The starting design is a 122-residue nanobody that sits against a bacterial YlxR family protein, touching it with all three CDR loops. All structures and binding outcomes here are computed, not measured.

Target: MEKTTPLRTCIACRRKENRTTLLRIARDTDGRLGLWKGSGRSAYCHPTAACFEAALGKGRLERALRGPVTPPEREALKTEIVCQLR

Starting design: QVQLVESGGGSAQPGGSLRLSCAVSGSTWIILFMGWFRQAPGKQRELVARIIIIINLANYADSVKGRFTISRDNGWNTVYLQSNSLKPEDSAVYYCNVDMSPNFYGPRYDYWGQGTQVTVSS

Predicted structure:
């Protein structure tokens, strides 16, 4: 039987998981870093404190998104997660 | 089956301390929030403290800032509330609350403890 859901690698721990279980981080069409909004290159990580903290470490998001990621952008991503969860 | 086991309530004098704990078991779902609410007689239930697990961020009600500290163990299965400098107005039933989901984007489900009484005498 064919798989119905593709696997993706967590940028923090490097394990492969079902895509639907991972946070999906991307830049929108305006270049803003955040949760994926329908298009754009994505970085994936487990929705755990350990993996998310490691994913925000230097180099991880930059490699996955192929561009610089600034400290204010990392803080804005945290703010978006708060808003998504309330 | 999800179970929340609360402990640590009881009586204290003003200026005293209590440490509440809540252990969560019975689920492999993602825990999004862990925290504490309280309800005094004749009042609505109010948030006391909550940890947003993914970003490890604690939020507190203004009435407890600087006096109460929320924390958790490494497994994220147990949450604690260290309640210092207790006042009579802190007297209430304290409820552990856990919000979890099968995945970050899916539906969220609340679970509540049975409550533990905290009484601060005057």
């Amino acid at each position: 039987m064919e798989k119905t859901t593709p696997l993706r690698t967590c940028i923090a721990c490097r394990r492969k998981e079902n895509r639907t279980t991972l946070l999906r981080i991307a830049r929108d069409t305006d270049g803003r870093l955040g949760l994926w909004k329908g298009s754009g290159r994505s970085a994936y990580c487990h929705p755990t404190a350990a993996c998310f903290e490691a994913a925000l470490g230097k180099g991880r998001l930059e490699r996955a998104l192929r561009g610089p990621v600034t400290p204010p952008e990392r803080e804005a991503l945290k703010t978006e997660i708060v808003c998504q969860l309330r | 089956q999800v179970q929340l086991v609360e402990s640590g309530g009881g009586s204290a004098q003003p200026g005293g301390s209590l440490r509440l704990s809540c252990a969560v078991s019975g689920s492999t779902w993602i825990i999004l929030f862990m925290g504490w609410f309280r309800q005094a007689p004749g009042k609505q239930r109010e948030l006391v403290a909550r940890i947003i697990i993914i970003i490890n961020l604690a939020n507190y009600a203004d009435s407890v800032k600087g006096r109460f500290t929320i924390s958790r163990d490494n497994g994220w299965n147990t949450v604690y509330l260290q309640s210092n400098s207790l006042k009579p107005e802190d007297s209430a039933v304290y409820y552990c609350n856990v919000d979890m989901s099968p995945n970050f984007y899916g539906p969220r489900y609340d679970y509540w403890g049975q409550g533990t009484q905290v009484t601060v005498s005057s």

Numbering is sequential along each chain, not by an antibody scheme. In the binder's CDR1, Ile30 meets target Pro47, while Leu32 and Phe33 lie against target Leu85. Isoleucines in CDR2 cover target Pro47, Phe52, Lys78, Ile81 and Val82, and CDR3 reaches the target's strand residues Leu23, Arg24 and Leu35 and the helix around Leu85.

The first variant, F33I/I54S, changes Phe33, on target Leu85, and Ile54, on target Pro47 and Phe52. It would seem to leave predicted affinity far lower. No reliable pose emerges. Serine plausibly suits this nonpolar patch poorly, though either mutation could contribute.

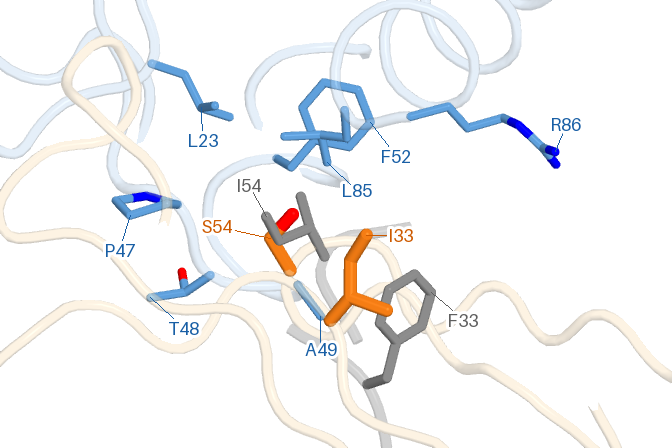
F33I/I54S near target Pro47, Phe52 and Leu85, with old side chains gray, new ones orange and target residues blue. These views use one predicted model apiece and draw its polar contacts as dashes; some don't hold up in repeat predictions, and the text doesn't count them.

R50Y/Y105G replaces Arg50, which has no lasting contact, and Tyr105, which hydrogen-bonds to the backbone of target Arg24. This variant is expected to bind far less tightly than the starting design. Its placement is uncertain, perhaps because glycine removes a ring and loosens CDR3.

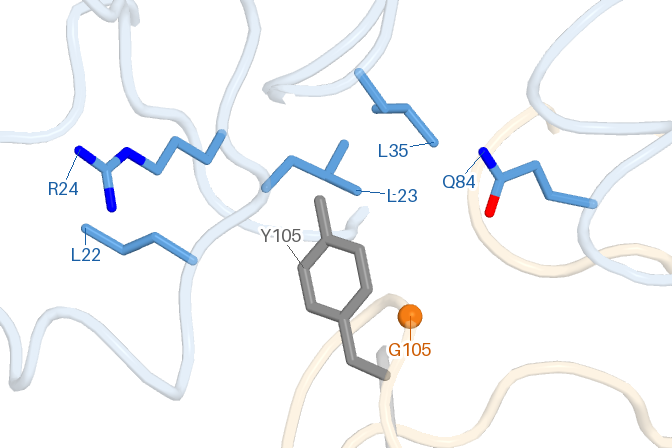
Y105G beside target Leu22, Leu23 and Arg24.

I54V/F104P shortens Ile54 and replaces Phe104, which nestles among target Leu23, Leu35, Ile81, Gln84 and Leu85. The modelled grip is far looser than before, with no dependable pose. Proline probably cannot fill the ring's space and may distort the loop.

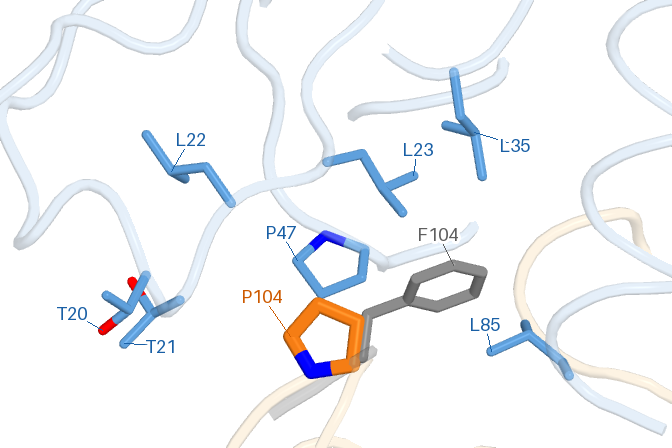
F104P among target Leu23, Leu35 and Leu85.

D99L/R108K alters Asp99, which lacks a steady partner, and Arg108, which rests on target Leu85 and hydrogen-bonds to its backbone. Here predicted binding gets better, and both mutations are carried forward. Leu99 only grazes target Leu85, Lys108 grazes target Gln84 and Leu85, and binder Ile55 leaves target Ile81. These contacts do not explain the gain.

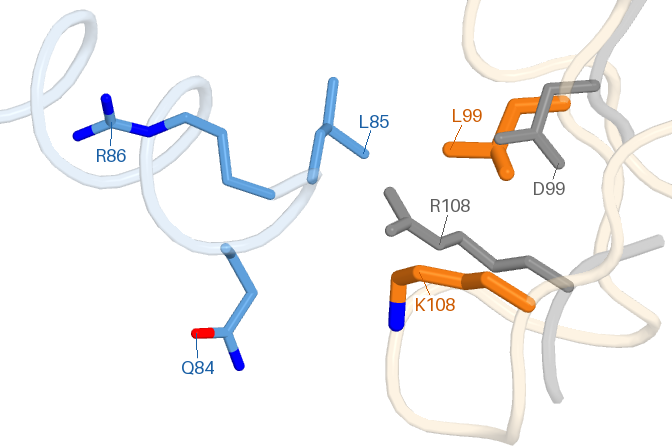
D99L/R108K near target Gln84, Leu85 and Arg86.

I55L/F104Y reshapes Ile55, on target Phe52 and Lys78, and adds a hydroxyl to Phe104 in its largely nonpolar site. Computationally, it binds less favorably than the best design so far. Leu55 keeps both partners, but Tyr104 retains only target Leu23, suggesting that the hydroxyl is hard to accommodate.

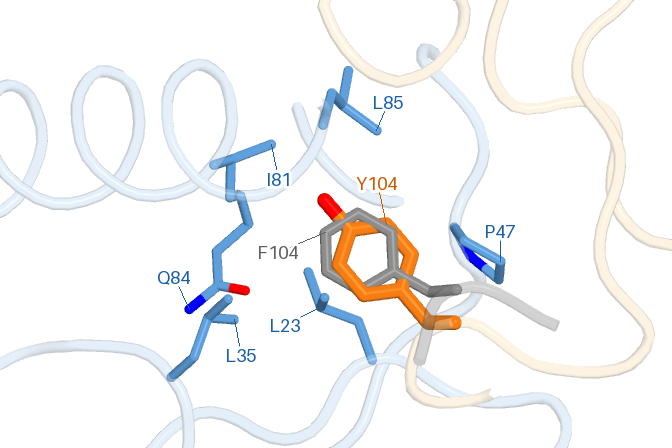
F104Y among target Leu23, Leu35, Ile81 and Gln84.

I53M/I54F changes Ile53, which brushes target Ala49, and Ile54, now against target Pro47, Phe52 and Ile81. The pair appears to leave predicted affinity lower. Met53 remains peripheral, while Phe54 gains target Leu23, Thr48 and Leu85 but loses Phe52. Binder Ile30 gains target Thr21, yet Ile55 and Phe104 lose target Lys78 and Ile81 respectively, so the ring may displace its neighbors.

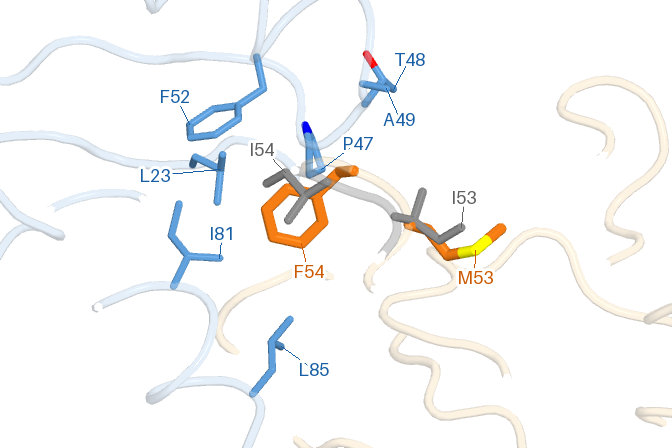
I53M/I54F near target Pro47, Ala49 and Phe52.

F33W/I54F pairs the same Ile54 mutation with a larger ring at Phe33, now only lightly touching target Leu85. It is predicted to bind less tightly than the best design so far. Trp33 settles on target Leu85, Phe54 keeps its predecessor's partners and adds others, and Ile55 regains target Ile81. The contacts leave the decline unexplained.

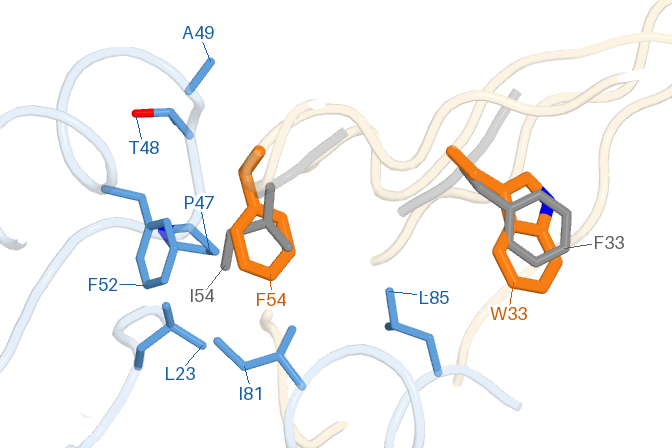
F33W/I54F near target Pro47, Phe52, Ile81 and Leu85.

I30L/I55R replaces Ile30, on target Pro47, and Ile55, on target Phe52 and Lys78. The computed grip is much looser, and no pose can be trusted. A likely cause is arginine's positive charge beside the target's lysine.

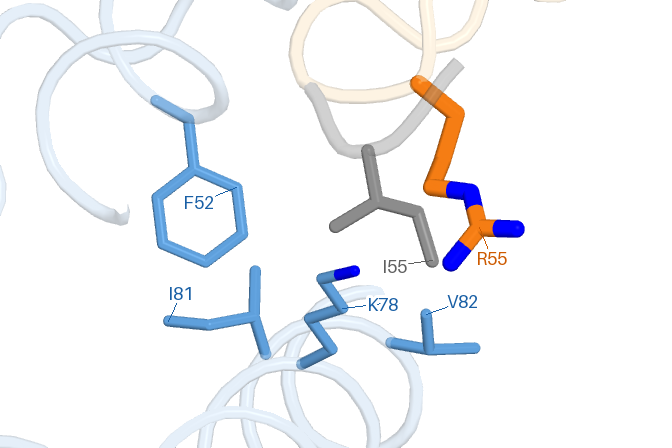
I55R beside target Phe52 and Lys78.

I54Y/F104L puts a ring in place of Ile54, by target Phe52, and removes that of Phe104, by target Leu35. Predicted binding stays about where it was, and neither mutation is kept. Tyr54 leaves target Phe52 and adds Thr48, Val82 and Leu85. Leu104 shifts toward target Thr21 and Leu22, forming a backbone hydrogen bond with Thr20. Gains and losses may cancel.

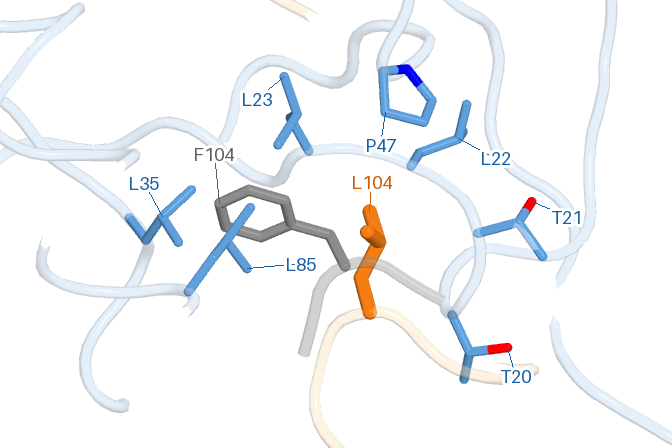
F104L among target Thr20, Thr21, Leu22 and Leu23.

I52P/N103A changes Ile52, on target Val82, and Asn103, on target Thr21. In the calculations it compares very unfavorably with the best design so far and finds no settled position. Proline may deform CDR2, although losing the asparagine could also matter.

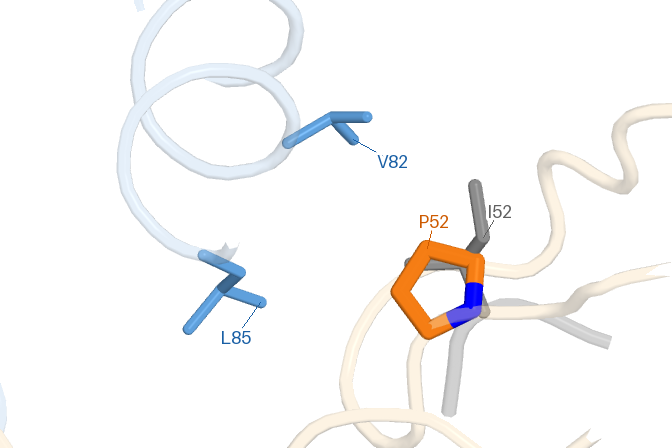
I52P near target Val82 and Leu85.

I53V/L57H trims Ile53, at the edge of target Ala49, and replaces Leu57, which makes no steady contact. It would seem to leave predicted affinity higher, and this variant becomes the best design so far. Neither position gains a partner, but binder Phe33 rests more fully on target Leu85, so the benefit may be indirect.

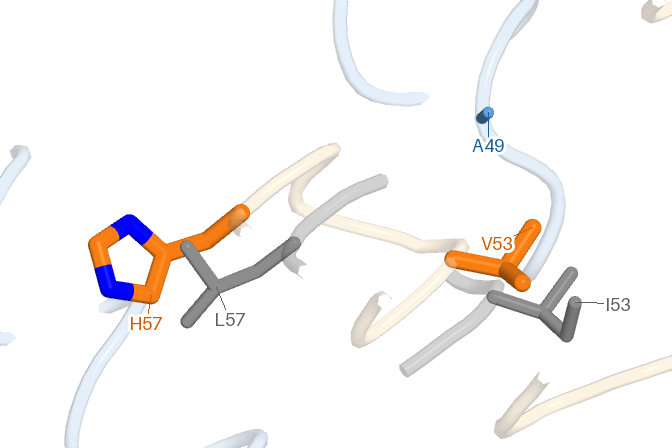
I53V/L57H near target Ala49.

I54W/I55Q replaces the two isoleucines that share target Phe52. This variant is expected to bind much less tightly than the best design so far. No clear pose results, plausibly because tryptophan is too bulky and glutamine too polar for this patch.

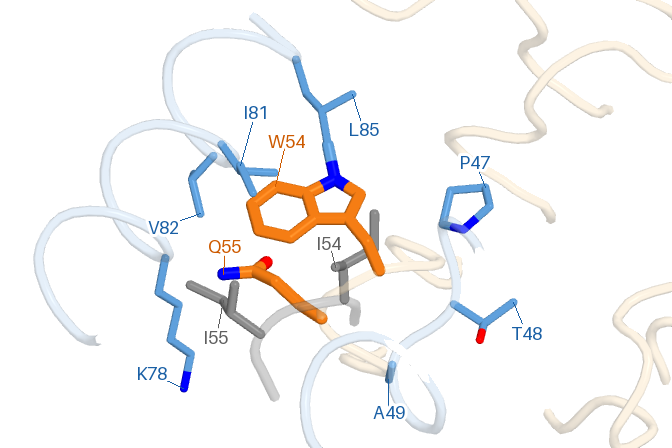
I54W/I55Q near target Pro47, Lys78, Ile81 and Val82.

R50D/I54V reverses the charge of Arg50, now close to target Arg86, and shortens Ile54, on target Pro47, Phe52 and Ile81. The predicted grip is looser than before. Asp50 forms a salt bridge with target Arg86, but Val54 no longer reaches target Ile81, and the lost packing may outweigh the new attraction.

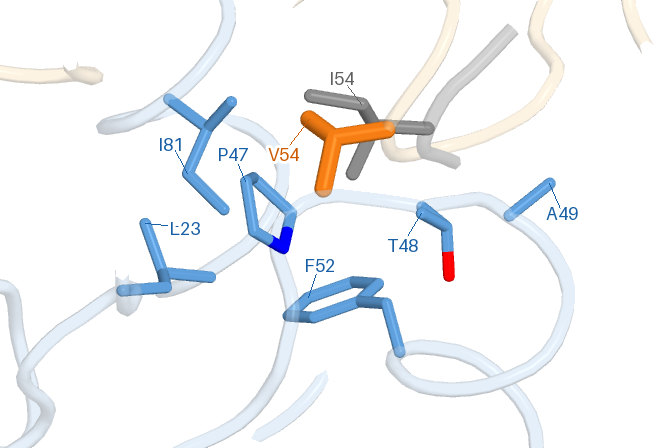
I54V among target Pro47, Phe52 and Ile81.

I52L/Y105T alters Ile52, on target Val82, and Tyr105, which lies on target Leu23 and bonds to the Arg24 backbone. Modelled binding gets far worse, without a credible pose. Threonine is probably too short to replace the ring, though the leucine may share responsibility.

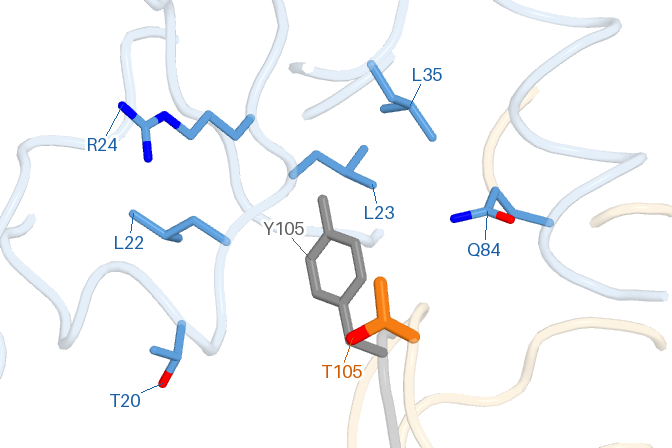
Y105T, overlaid on the earlier design's pose, near target Leu23 and Arg24.

F33I/Y105F changes Phe33, on target Leu85, and strips the hydroxyl from Tyr105, bonded to target Arg24. Computationally, it binds comparably to the best design so far, and it is not retained. Ile33 only skims target Leu85, Phe105 keeps target Leu23 without the hydrogen bond, and binder Phe104 loses target Leu35 and Gln84. This suggests that the ring at 105 matters more than its hydroxyl, and that serine was the main problem in F33I/I54S.

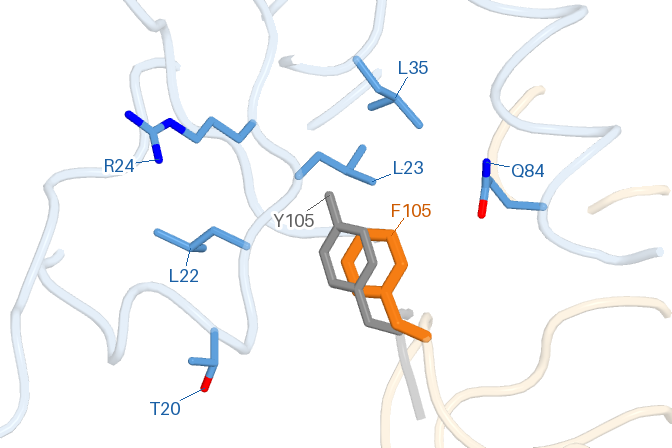
Y105F beside target Leu23 and Arg24.

I30L/N56K replaces Ile30, on target Pro47, and Asn56, which has no regular partner. It appears to leave predicted affinity higher, and both mutations are kept. Leu30 stays on target Pro47, while Lys56 lies across target Ala49 and forms a salt bridge with Glu53. That pairing is the likelier source of the gain, although no variant isolates it.

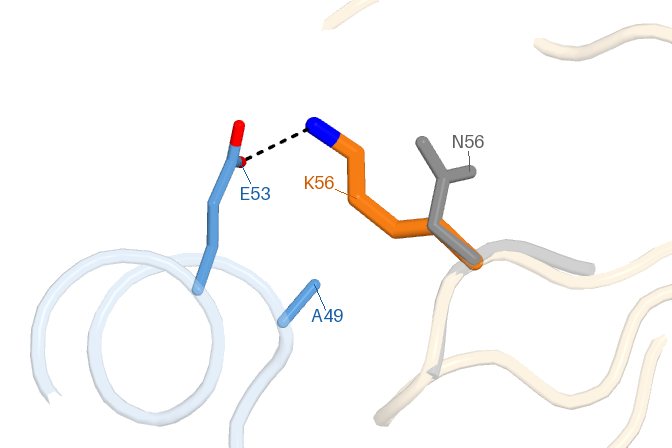
N56K beside target Ala49 and Glu53.

The best design overall thus carries I30L/I53V/N56K/L57H/D99L/R108K. It is predicted to bind far better than the starting design, with a confidently modelled interface.

Final design: QVQLVESGGGSAQPGGSLRLSCAVSGSTWLILFMGWFRQAPGKQRELVARIIVIIKHANYADSVKGRFTISRDNGWNTVYLQSNSLKPEDSAVYYCNVLMSPNFYGPKYDYWGQGTQVTVSS

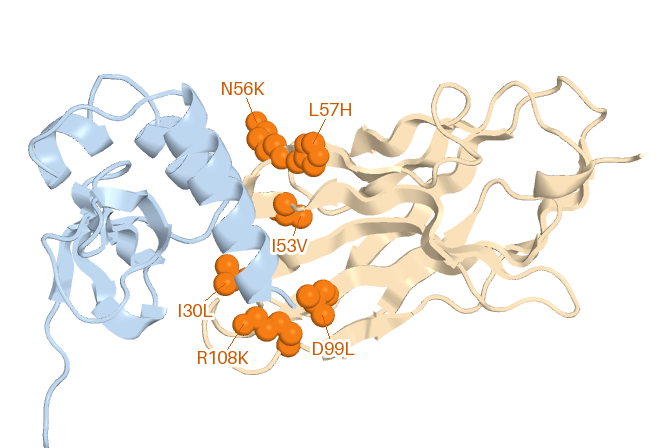
The final complex, with the target pale blue, the binder pale orange and mutated side chains as orange spheres.

Against this target, the predictions favor a closely fitted hydrophobic core. Binder Ile54 and Ile55 share target Phe52, Ile52 covers target Val82, and CDR1 supplies nonpolar side chains for target Pro47 and Leu85. In CDR3 they favor Phe104 between the target's strands and helix, and an aromatic ring at 105 beside target Leu23 and Arg24. At the rim, they favor a lysine at binder position 56 facing target Glu53.

Because mutations came in pairs, the cautions are inferences. The predictions discourage shrinking or enlarging binder Ile54 (tyrosine only breaks even, alongside Leu104), polar or positive residues at 55, proline at 52 or 104, tyrosine at 104 and small residues at 105. Every predicted gain leaves binder positions 52, 54, 55, 104 and 105 intact and adjusts their surroundings.